Q: The target is a bacterial uroporphyrin-III C-methyltransferase, with this sequence: MSKKISERVKLKRAYETPVTDDGIRVLVDRLWPRGVKKTEAAIDHWMKELAPSTELRKWFGHDPARWDEFRKRYAAEIHENRDELDRLRGLIADGTVTLVYSAHDETHNDAVVLREILLSDLPPN

The starting binder is a nanobody: QLQLVESGGGLVQAGGSMRLSCAASRNVEFYVMGWHRQAPGKQRELVAKILYDIPDYADSVKGRFTISRDNTKNTVYLQMNSLKVEDTAVYYCAALNPRTGEVYWGQGTQVTVSS

Here is the predicted structure of the unmutated complex.
Amino acid sequence: MSKKISERVKLKRAYETPVTDDGIRVLVDRLWPRGVKKTEAAIDHWMKELAPSTELRKWFGHDPARWDEFRKRYAAEIHENRDELDRLRGLIADGTVTLVYSAHDETHNDAVVLREILLSDLPPN
Amino acid sequence: QLQLVESGGGLVQAGGSMRLSCAASRNVEFYVMGWHRQAPGKQRELVAKILYDIPDYADSVKGRFTISRDNTKNTVYLQMNSLKVEDTAVYYCAALNPRTGEVYWGQGTQVTVSS
Repeated sequence: MSKKISERVKLKRAYETPVTDDGIRVLVDRLWPRGVKKTEAAIDHWMKELAPSTELRKWFGHDPARWDEFRKRYAAEIHENRDELDRLRGLIADGTVTLVYSAHDETHNDAVVLREILLSDLPPN
Repeated sequence: QLQLVESGGGLVQAGGSMRLSCAASRNVEFYVMGWHRQAPGKQRELVAKILYDIPDYADSVKGRFTISRDNTKNTVYLQMNSLKVEDTAVYYCAALNPRTGEVYWGQGTQVTVSS
């Protein structure tokens, strides 16, 4: 009994305790989260190439007024990074994947956009 | 509930052009919008999709078909050029809410390409 893709791609802050239901844990920050020990983080893959460019991150500055434009620009960056995105899709095909991020804003961060991109694959039929 | 209504289908000669429209019952700016088609005896297949301004196409239609949207009219378009007999199918508009995974389908519009 397979779960829907929306149930298999999860989001979780790096500072929350890992659990087995997280499945494969993929860190999507460009930098390792401050104060998080590698021995406790249970990170299976660190995909920093999927993080927003430094220029885009600095322009966004976590400003909610820039959120819609950030989503569009970041989606364009991800489209240009097809190989790494496809590797992540392969993990999702095999089971539950949790995108791990460090941002304090749980609704306006890059992991939210990456999940939307991953869920944008319309079923073939 | 989101409703999708396709229009613009019909009969066209090979080599011709046709534009399909999909009118949505509410704003779909942040939905993934797409066109699928189903030829007689075949499974439904993705033709094109668009997320924000980023389109993606099936290989069989690249360079011939263009997906676009006009968010002020809640409408998505499929411009089909250089049509071939193998493009004959029922074309369906689809919308995916990427936050929830919900998928909505239109009723379809017939496109028939004659030689």

Where do they meet?

A: All structures and binding effects here are computational predictions, with no experimental measurements behind them. Numbering runs sequentially along each chain. The target offers a helical surface, including D68, R71, K72, A75, H79, E116 and I117, and a tail beginning at S120. The binder's F30, L51, Y52, I54, P98 and R99 meet the helices, while its V32, H36, K49 and L96 hold the tail. Each step mutates the best binder so far, the parent sequence.

Q: Does binding improve with F to T at position 30, L to I at 51 and G to N at 101?

A: No, predicted binding declines sharply. In the parent, F30 rests against target D68 and R71, L51 meets target I117, and G101 grazes target S6. The variant cannot be placed reliably. Losing the aromatic ring may matter, but the three effects cannot be separated.

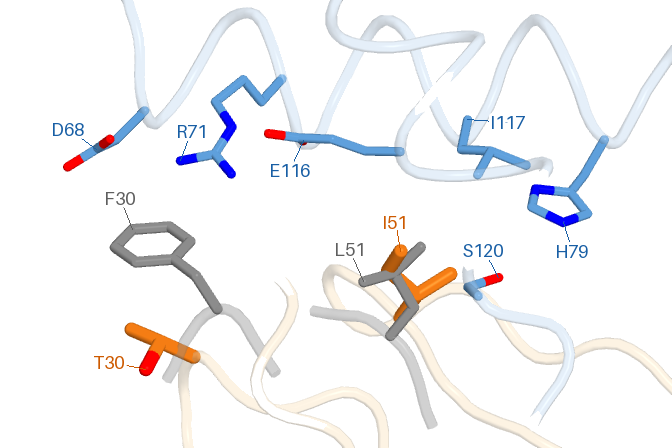
Positions 30 (F to T) and 51 (L to I) near target D68, R71 and I117, with old side chains gray, new ones orange and target residues blue. Here and below, any dashes link polar atoms that lie close in one sampled model; a bond that most other predictions lack is treated as absent in the text.

Q: What is the effect of P to E at position 98?

A: Negative, and strongly so in the prediction. This CDR3 proline lies against target E116, and no dependable pose emerges without it. Glutamate may repel E116, and it also removes proline's restraint on the loop.

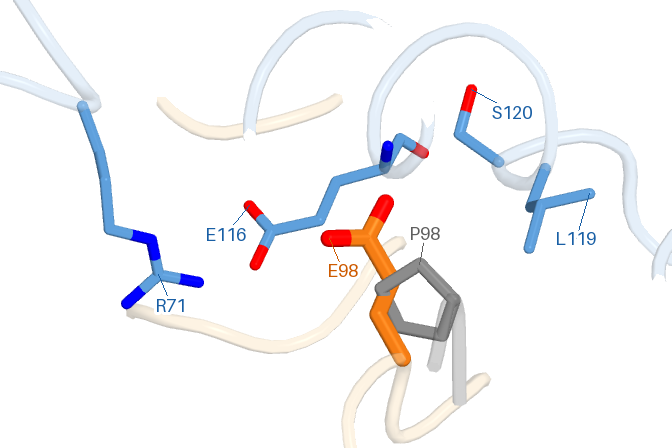
P to E at position 98, near target R71, E116 and L119.

Q: Say what L to R at position 51, Y to W at 52 and R to Y at 99 do to the interaction.

A: They are predicted to loosen it greatly, leaving the pose uncertain. The parent's Y52 hydrogen-bonds to target R71 and E116, and its R99 forms a salt bridge with E116. Both the hydroxyl and that charge are removed, while position 51 gains a charge beside the target's hydrophobic I117.

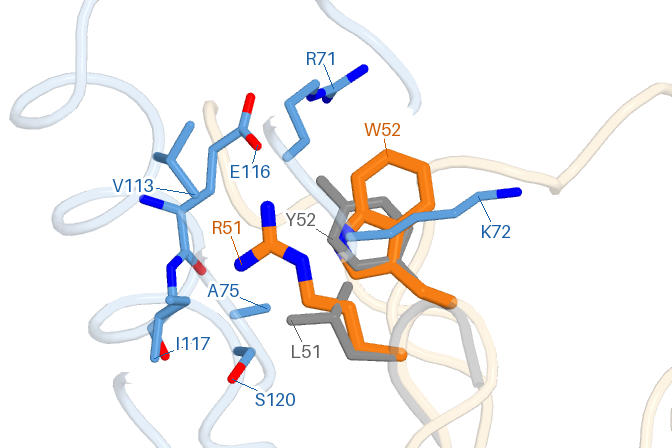
Positions 51 (L to R) and 52 (Y to W), overlaid on the parent pose near target R71, E116 and I117.

Q: Do L to V at position 96 and P to W at 98 improve on the parent sequence?

A: No, computed binding falls steeply, with no clear pose. Binder L96 sits against target S120 and L122, which the shorter valine may struggle to reach. Tryptophan may also be too bulky where proline meets target E116.

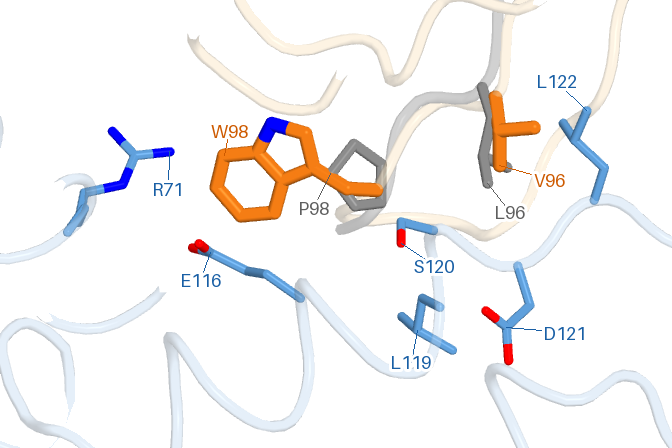
Positions 96 (L to V) and 98 (P to W), near target E116, S120 and L122.

Q: What is the effect of P to H at position 98 alone?

A: Negative, as modelled. The proline's fit against target E116 gives way to an uncertain arrangement. Since histidine and glutamate both lose here, proline's compact shape or stiffness probably matters beyond any charge repulsion.

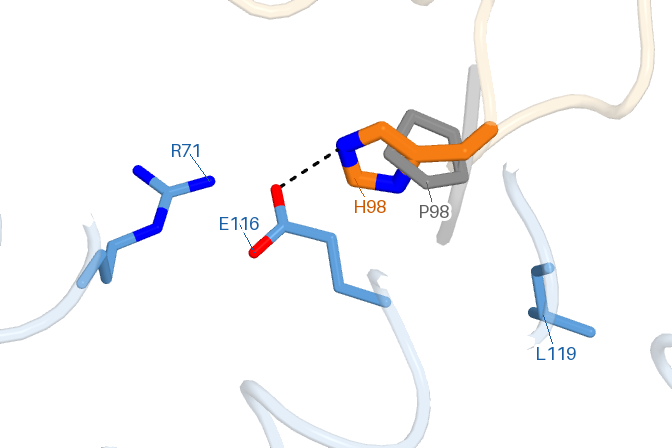
P to H at position 98, near target R71, E116 and L119.

Q: What do P to W at position 55 and L to T at 96 do?

A: They loosen the predicted interaction, and the new contacts are unclear. Binder P55 only brushes target H79, whereas L96 supports target S120 and L122. Small, polar threonine may suit that leucine poorly, though replacing the proline could also disturb CDR2.

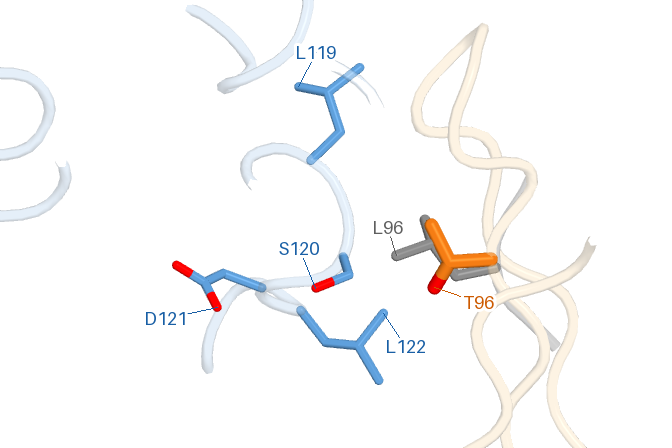
L to T at position 96, near target S120 and L122.

Q: Is binding better with Y to P at position 52 and R to E at 99?

A: No, it is predicted to be far weaker, without a settled pose. Proline cannot reproduce the tyrosine's hydrogen bonds or its broad contact with target R71, K72 and A75. Glutamate at 99 could turn attraction to target E116 into repulsion.

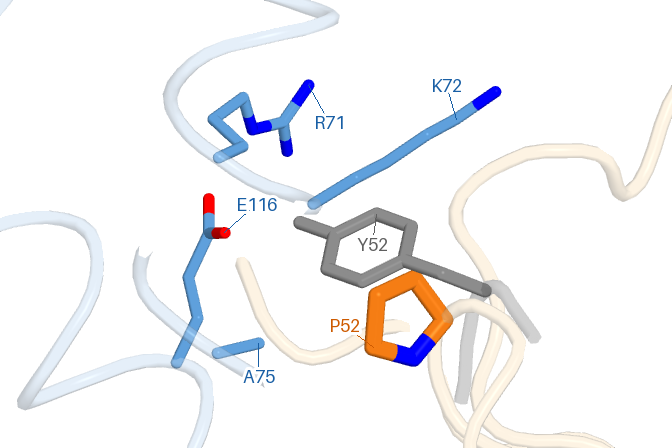
Y to P at position 52, overlaid on the parent pose near target R71, K72, A75 and E116.

Q: How do F to D at position 30, Y to Q at 52 and P to K at 98 affect binding?

A: Negatively, in the prediction. Two rings that flank target R71 disappear, along with the proline against target E116. Aspartate might also repel target D68, but there is no trustworthy pose to confirm it.

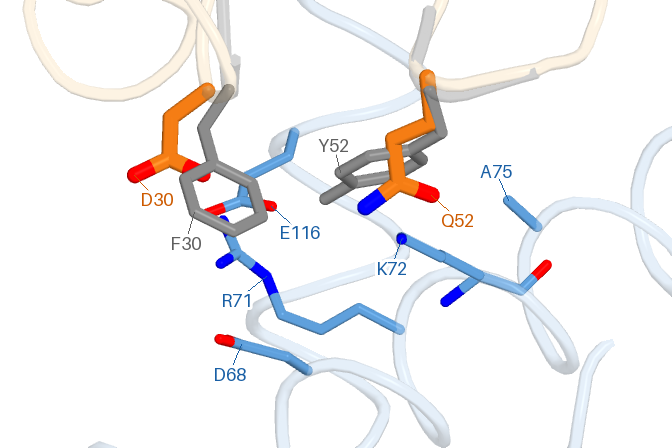
Positions 30 (F to D) and 52 (Y to Q), overlaid on the parent pose near target D68, R71 and K72.

Q: Say what A to W at position 94 and A to V at 95 do.

A: They tighten the modelled interaction, and both enter the parent sequence. Neither CDR3 position touches the target consistently before or after, so the contacts do not explain the gain.

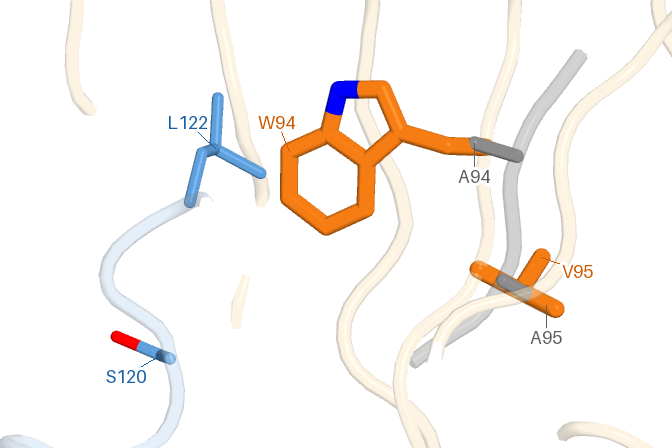
Positions 94 (A to W) and 95 (A to V), with target S120 and L122.

Q: Does binding improve with Y to N at position 52, P to R at 98 and T to H at 100?

A: No, expected binding drops sharply, and the variant has no reliable placement. Binder T100 hardly reaches target S6. Likelier causes are the loss of Y52 against target R71, A75 and E116, and of P98 against that same glutamate.

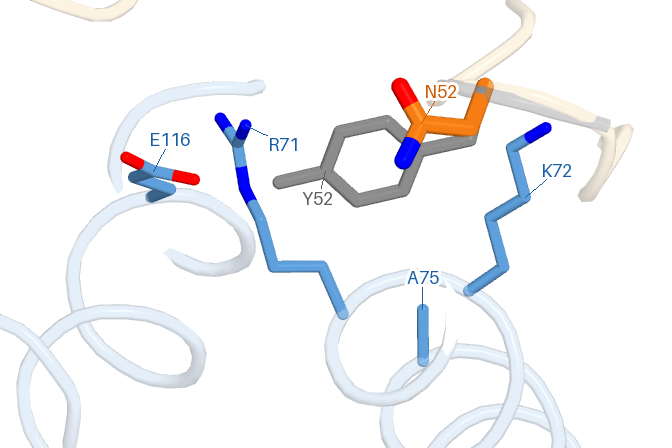
Y to N at position 52, overlaid on the parent pose near target R71, A75 and E116.

Q: What is the effect of I to G at position 54, D to Y at 56 and R to Y at 99?

A: Strongly negative, as computed. In this parent, I54 covers target A75, A76 and H79, while D56 and R99 form salt bridges with target R82 and E116 respectively. Removing a hydrophobic side chain and both charges may be why no convincing pose remains.

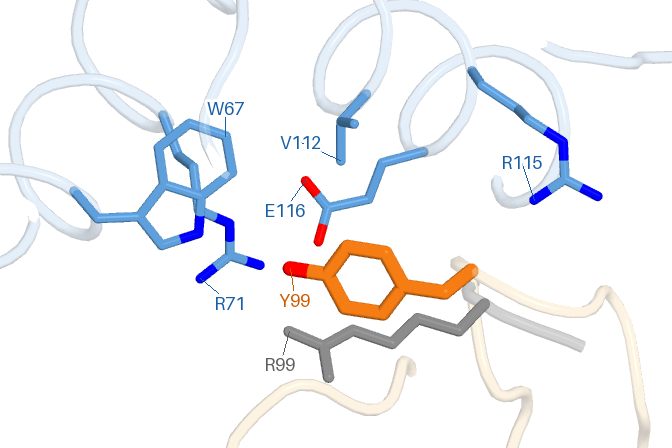
R to Y at position 99, near target R71, R115 and E116.

Q: What does L to Y at position 51 do to the interaction?

A: It tightens it greatly in the prediction, and is carried forward. Leucine meets only target I117, while tyrosine spans E116, I117 and S120, suggesting that the ring better fills the spot where helix becomes tail. Binder L46, K49 and W94 also gain contact with target P123. The gain comes despite losing K49's salt bridge to target D121 and Y52's hydrogen bond to target E116.

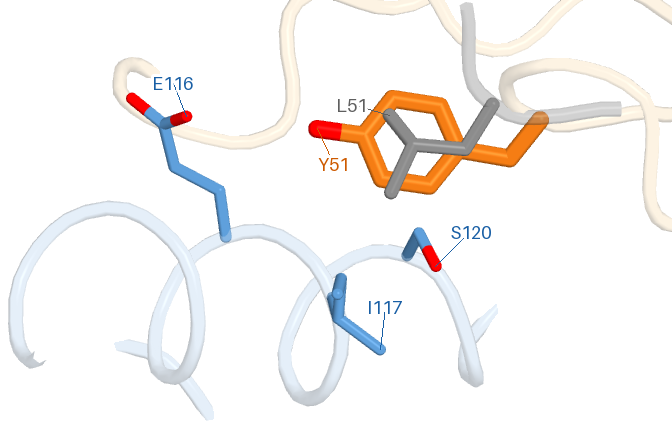
L to Y at position 51, near target E116, I117 and S120.

Q: Do Y to L at position 31, K to Q at 49 and W to A at 94 improve binding?

A: Yes, predicted binding improves, and this becomes the parent sequence. Where K49 hydrogen-bonds to the backbone of target S120, Q49 bonds to the backbones of both S120 and L122. An amide can donate and accept hydrogen bonds, which plausibly suits an exposed tail.

Position 94 trades contact with target P123 and P124 for L122, which binder V32 and H36 now also touch. H36 shifts its hydrogen bond from the backbone of target P124 to P123, binder L46 leaves target P123, and Y51 leaves target E116. Position 31 makes no steady contact either way, and no single mutation can take the credit.

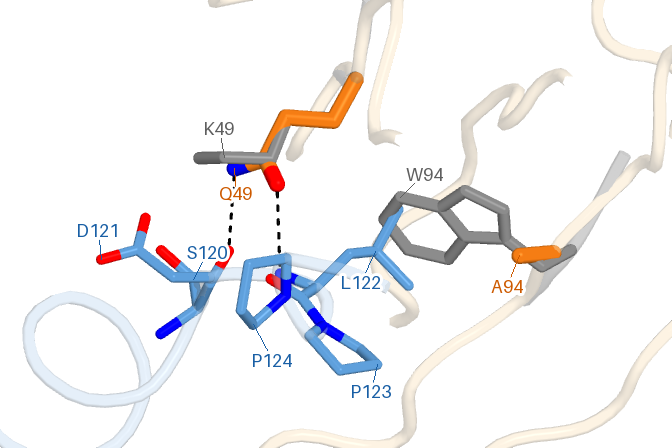
Positions 49 (K to Q) and 94 (W to A), along target S120 to P124.

Q: What is the effect of E to Q at position 29 and F to I at 30?

A: Negative, by a wide predicted margin. Binder E29 forms a salt bridge with target K72, and F30 lies against target D68 and R71. The variant's pose is unresolved, but CDR1 may need the charge, the flat ring or both.

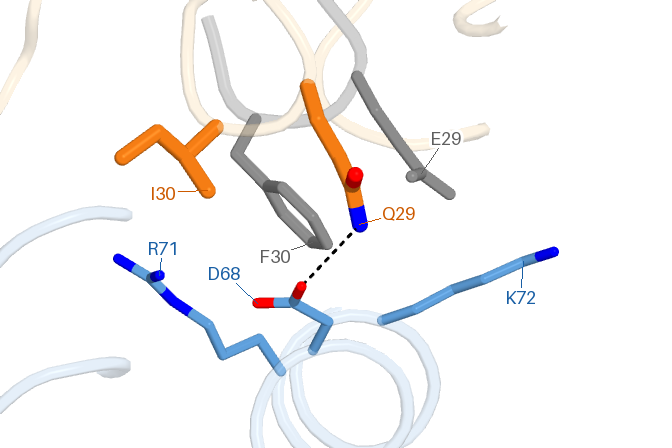
Positions 29 (E to Q) and 30 (F to I), near target D68, R71 and K72.

Q: Say what Q to K at position 49, Y to L at 51 and V to L at 103 do.

A: They loosen the computed interaction severely, leaving no firm pose. The two reversions remove the glutamine bonded to the target's tail and the ring against target I117 and S120. Binder V103 touches target P123, so enlarging it may contribute too.

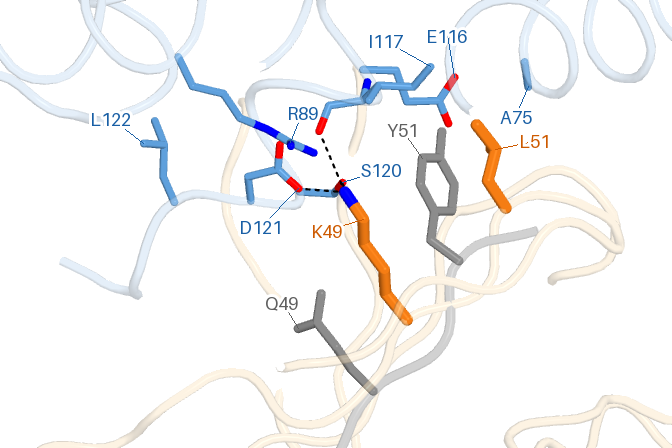
Positions 49 (Q to K) and 51 (Y to L), near target I117, S120 and L122.

Q: Is binding improved by E to Q at position 29, Y to E at 52 and P to N at 98?

A: No, modelled binding is much weaker, and the new contacts cannot be trusted. The parent uses E29 to pair with target K72, Y52 to cover target R71, K72 and A75, and P98 to meet target E116 and L119. Any attraction between the new glutamate and the basic residues apparently fails to compensate.

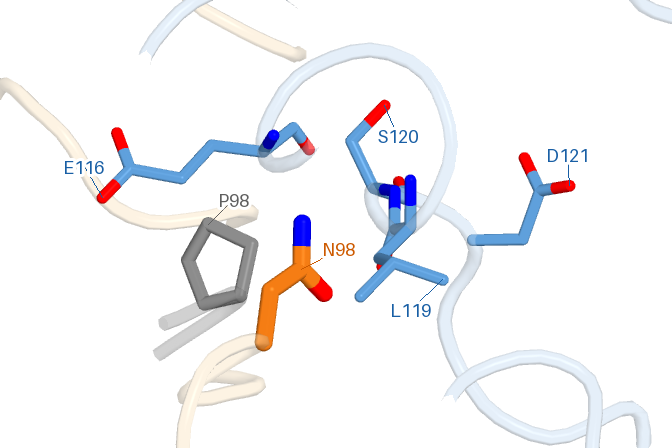
P to N at position 98, overlaid on the parent pose near target E116 and L119.

Q: What is the effect of Y to M at position 52 alone?

A: Strongly negative, in the prediction. Methionine still touches target R71 and A75 but misses K72. Binder E29 ends up near the like-charged target D68, H36 loses target N125, and L46 loses its backbone hydrogen bond with target P124. The rigid ring may help seat the whole binder.

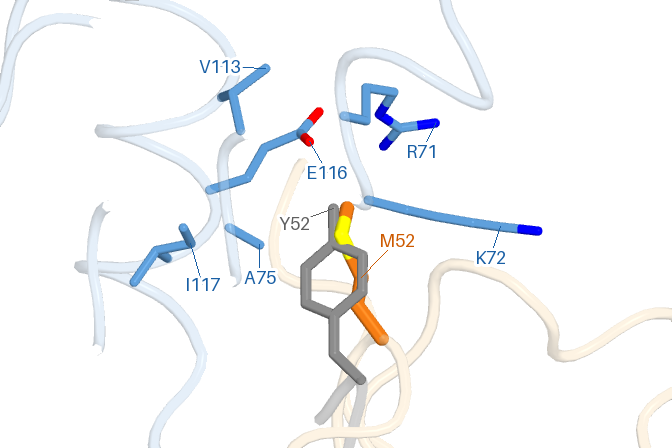
Y to M at position 52, near target R71, K72 and A75.

Q: What do Y to R at position 51, Y to I at 52 and I to V at 54 do?

A: They are expected to loosen the interaction greatly, with no credible pose. CDR2 loses one ring against target I117 and S120 and another against target R71, K72 and A75, while the side chain meeting target H79 shrinks. Reduced packing is a plausible cause.

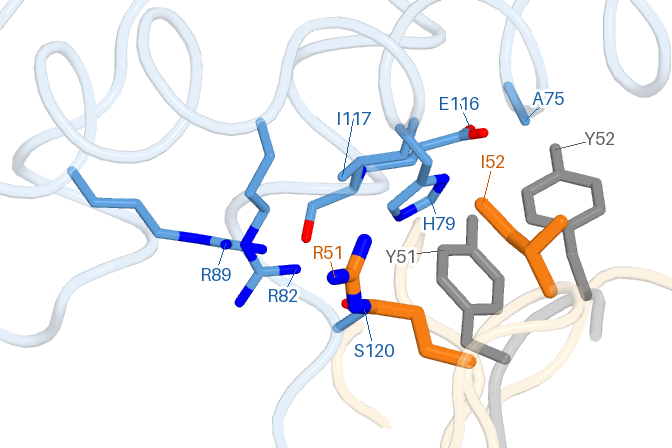
Positions 51 (Y to R) and 52 (Y to I), overlaid on the parent pose near target A75, I117 and S120.

Q: Which design is best overall?

A: The predictions favor this one: QLQLVESGGGLVQAGGSMRLSCAASRNVEFLVMGWHRQAPGKQRELVAQIYYDIPDYADSVKGRFTISRDNTKNTVYLQMNSLKVEDTAVYYCAVLNPRTGEVYWGQGTQVTVSS

It carries Y to L at position 31, K to Q at 49, L to Y at 51 and A to V at 95, with position 94 back to alanine. Its modelled interface is confident, and its predicted binding is far better than at the start.

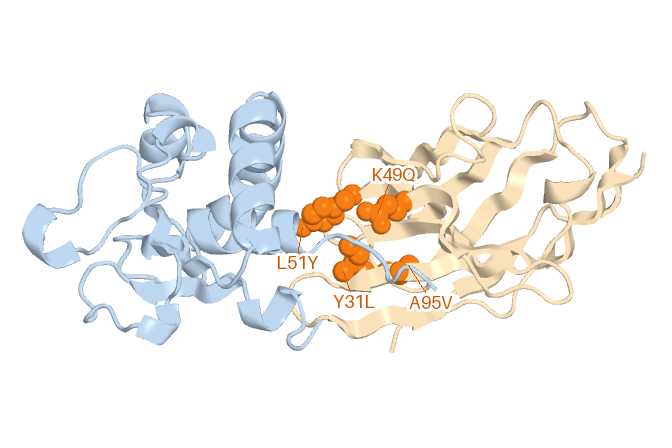
The final complex, with the target pale blue, the binder pale orange and side chains differing from the start as orange spheres.

Q: What does this target want from a binder?

A: On the helices, the predictions favor rings: binder Y51 against target I117 and S120, Y52 across target R71, K72 and A75, and a compact P98 against target E116 and L119. Single mutations support all three. Combined mutations also suggest keeping an acidic E29 for target K72, an aromatic F30 for target D68 and R71, and a hydrophobic I54 for target H79.

Along the tail, they favor hydrogen bonds to the target's backbone, supplied by binder Q49, H36, R44 and L46, with nonpolar V32, A94 and L96 around target L122. They argue against replacing binder Y52 or P98, and, less directly, against shortening L96 or trading the packing residues at 30, 51 and 52 for charged ones, even beside so charged a surface.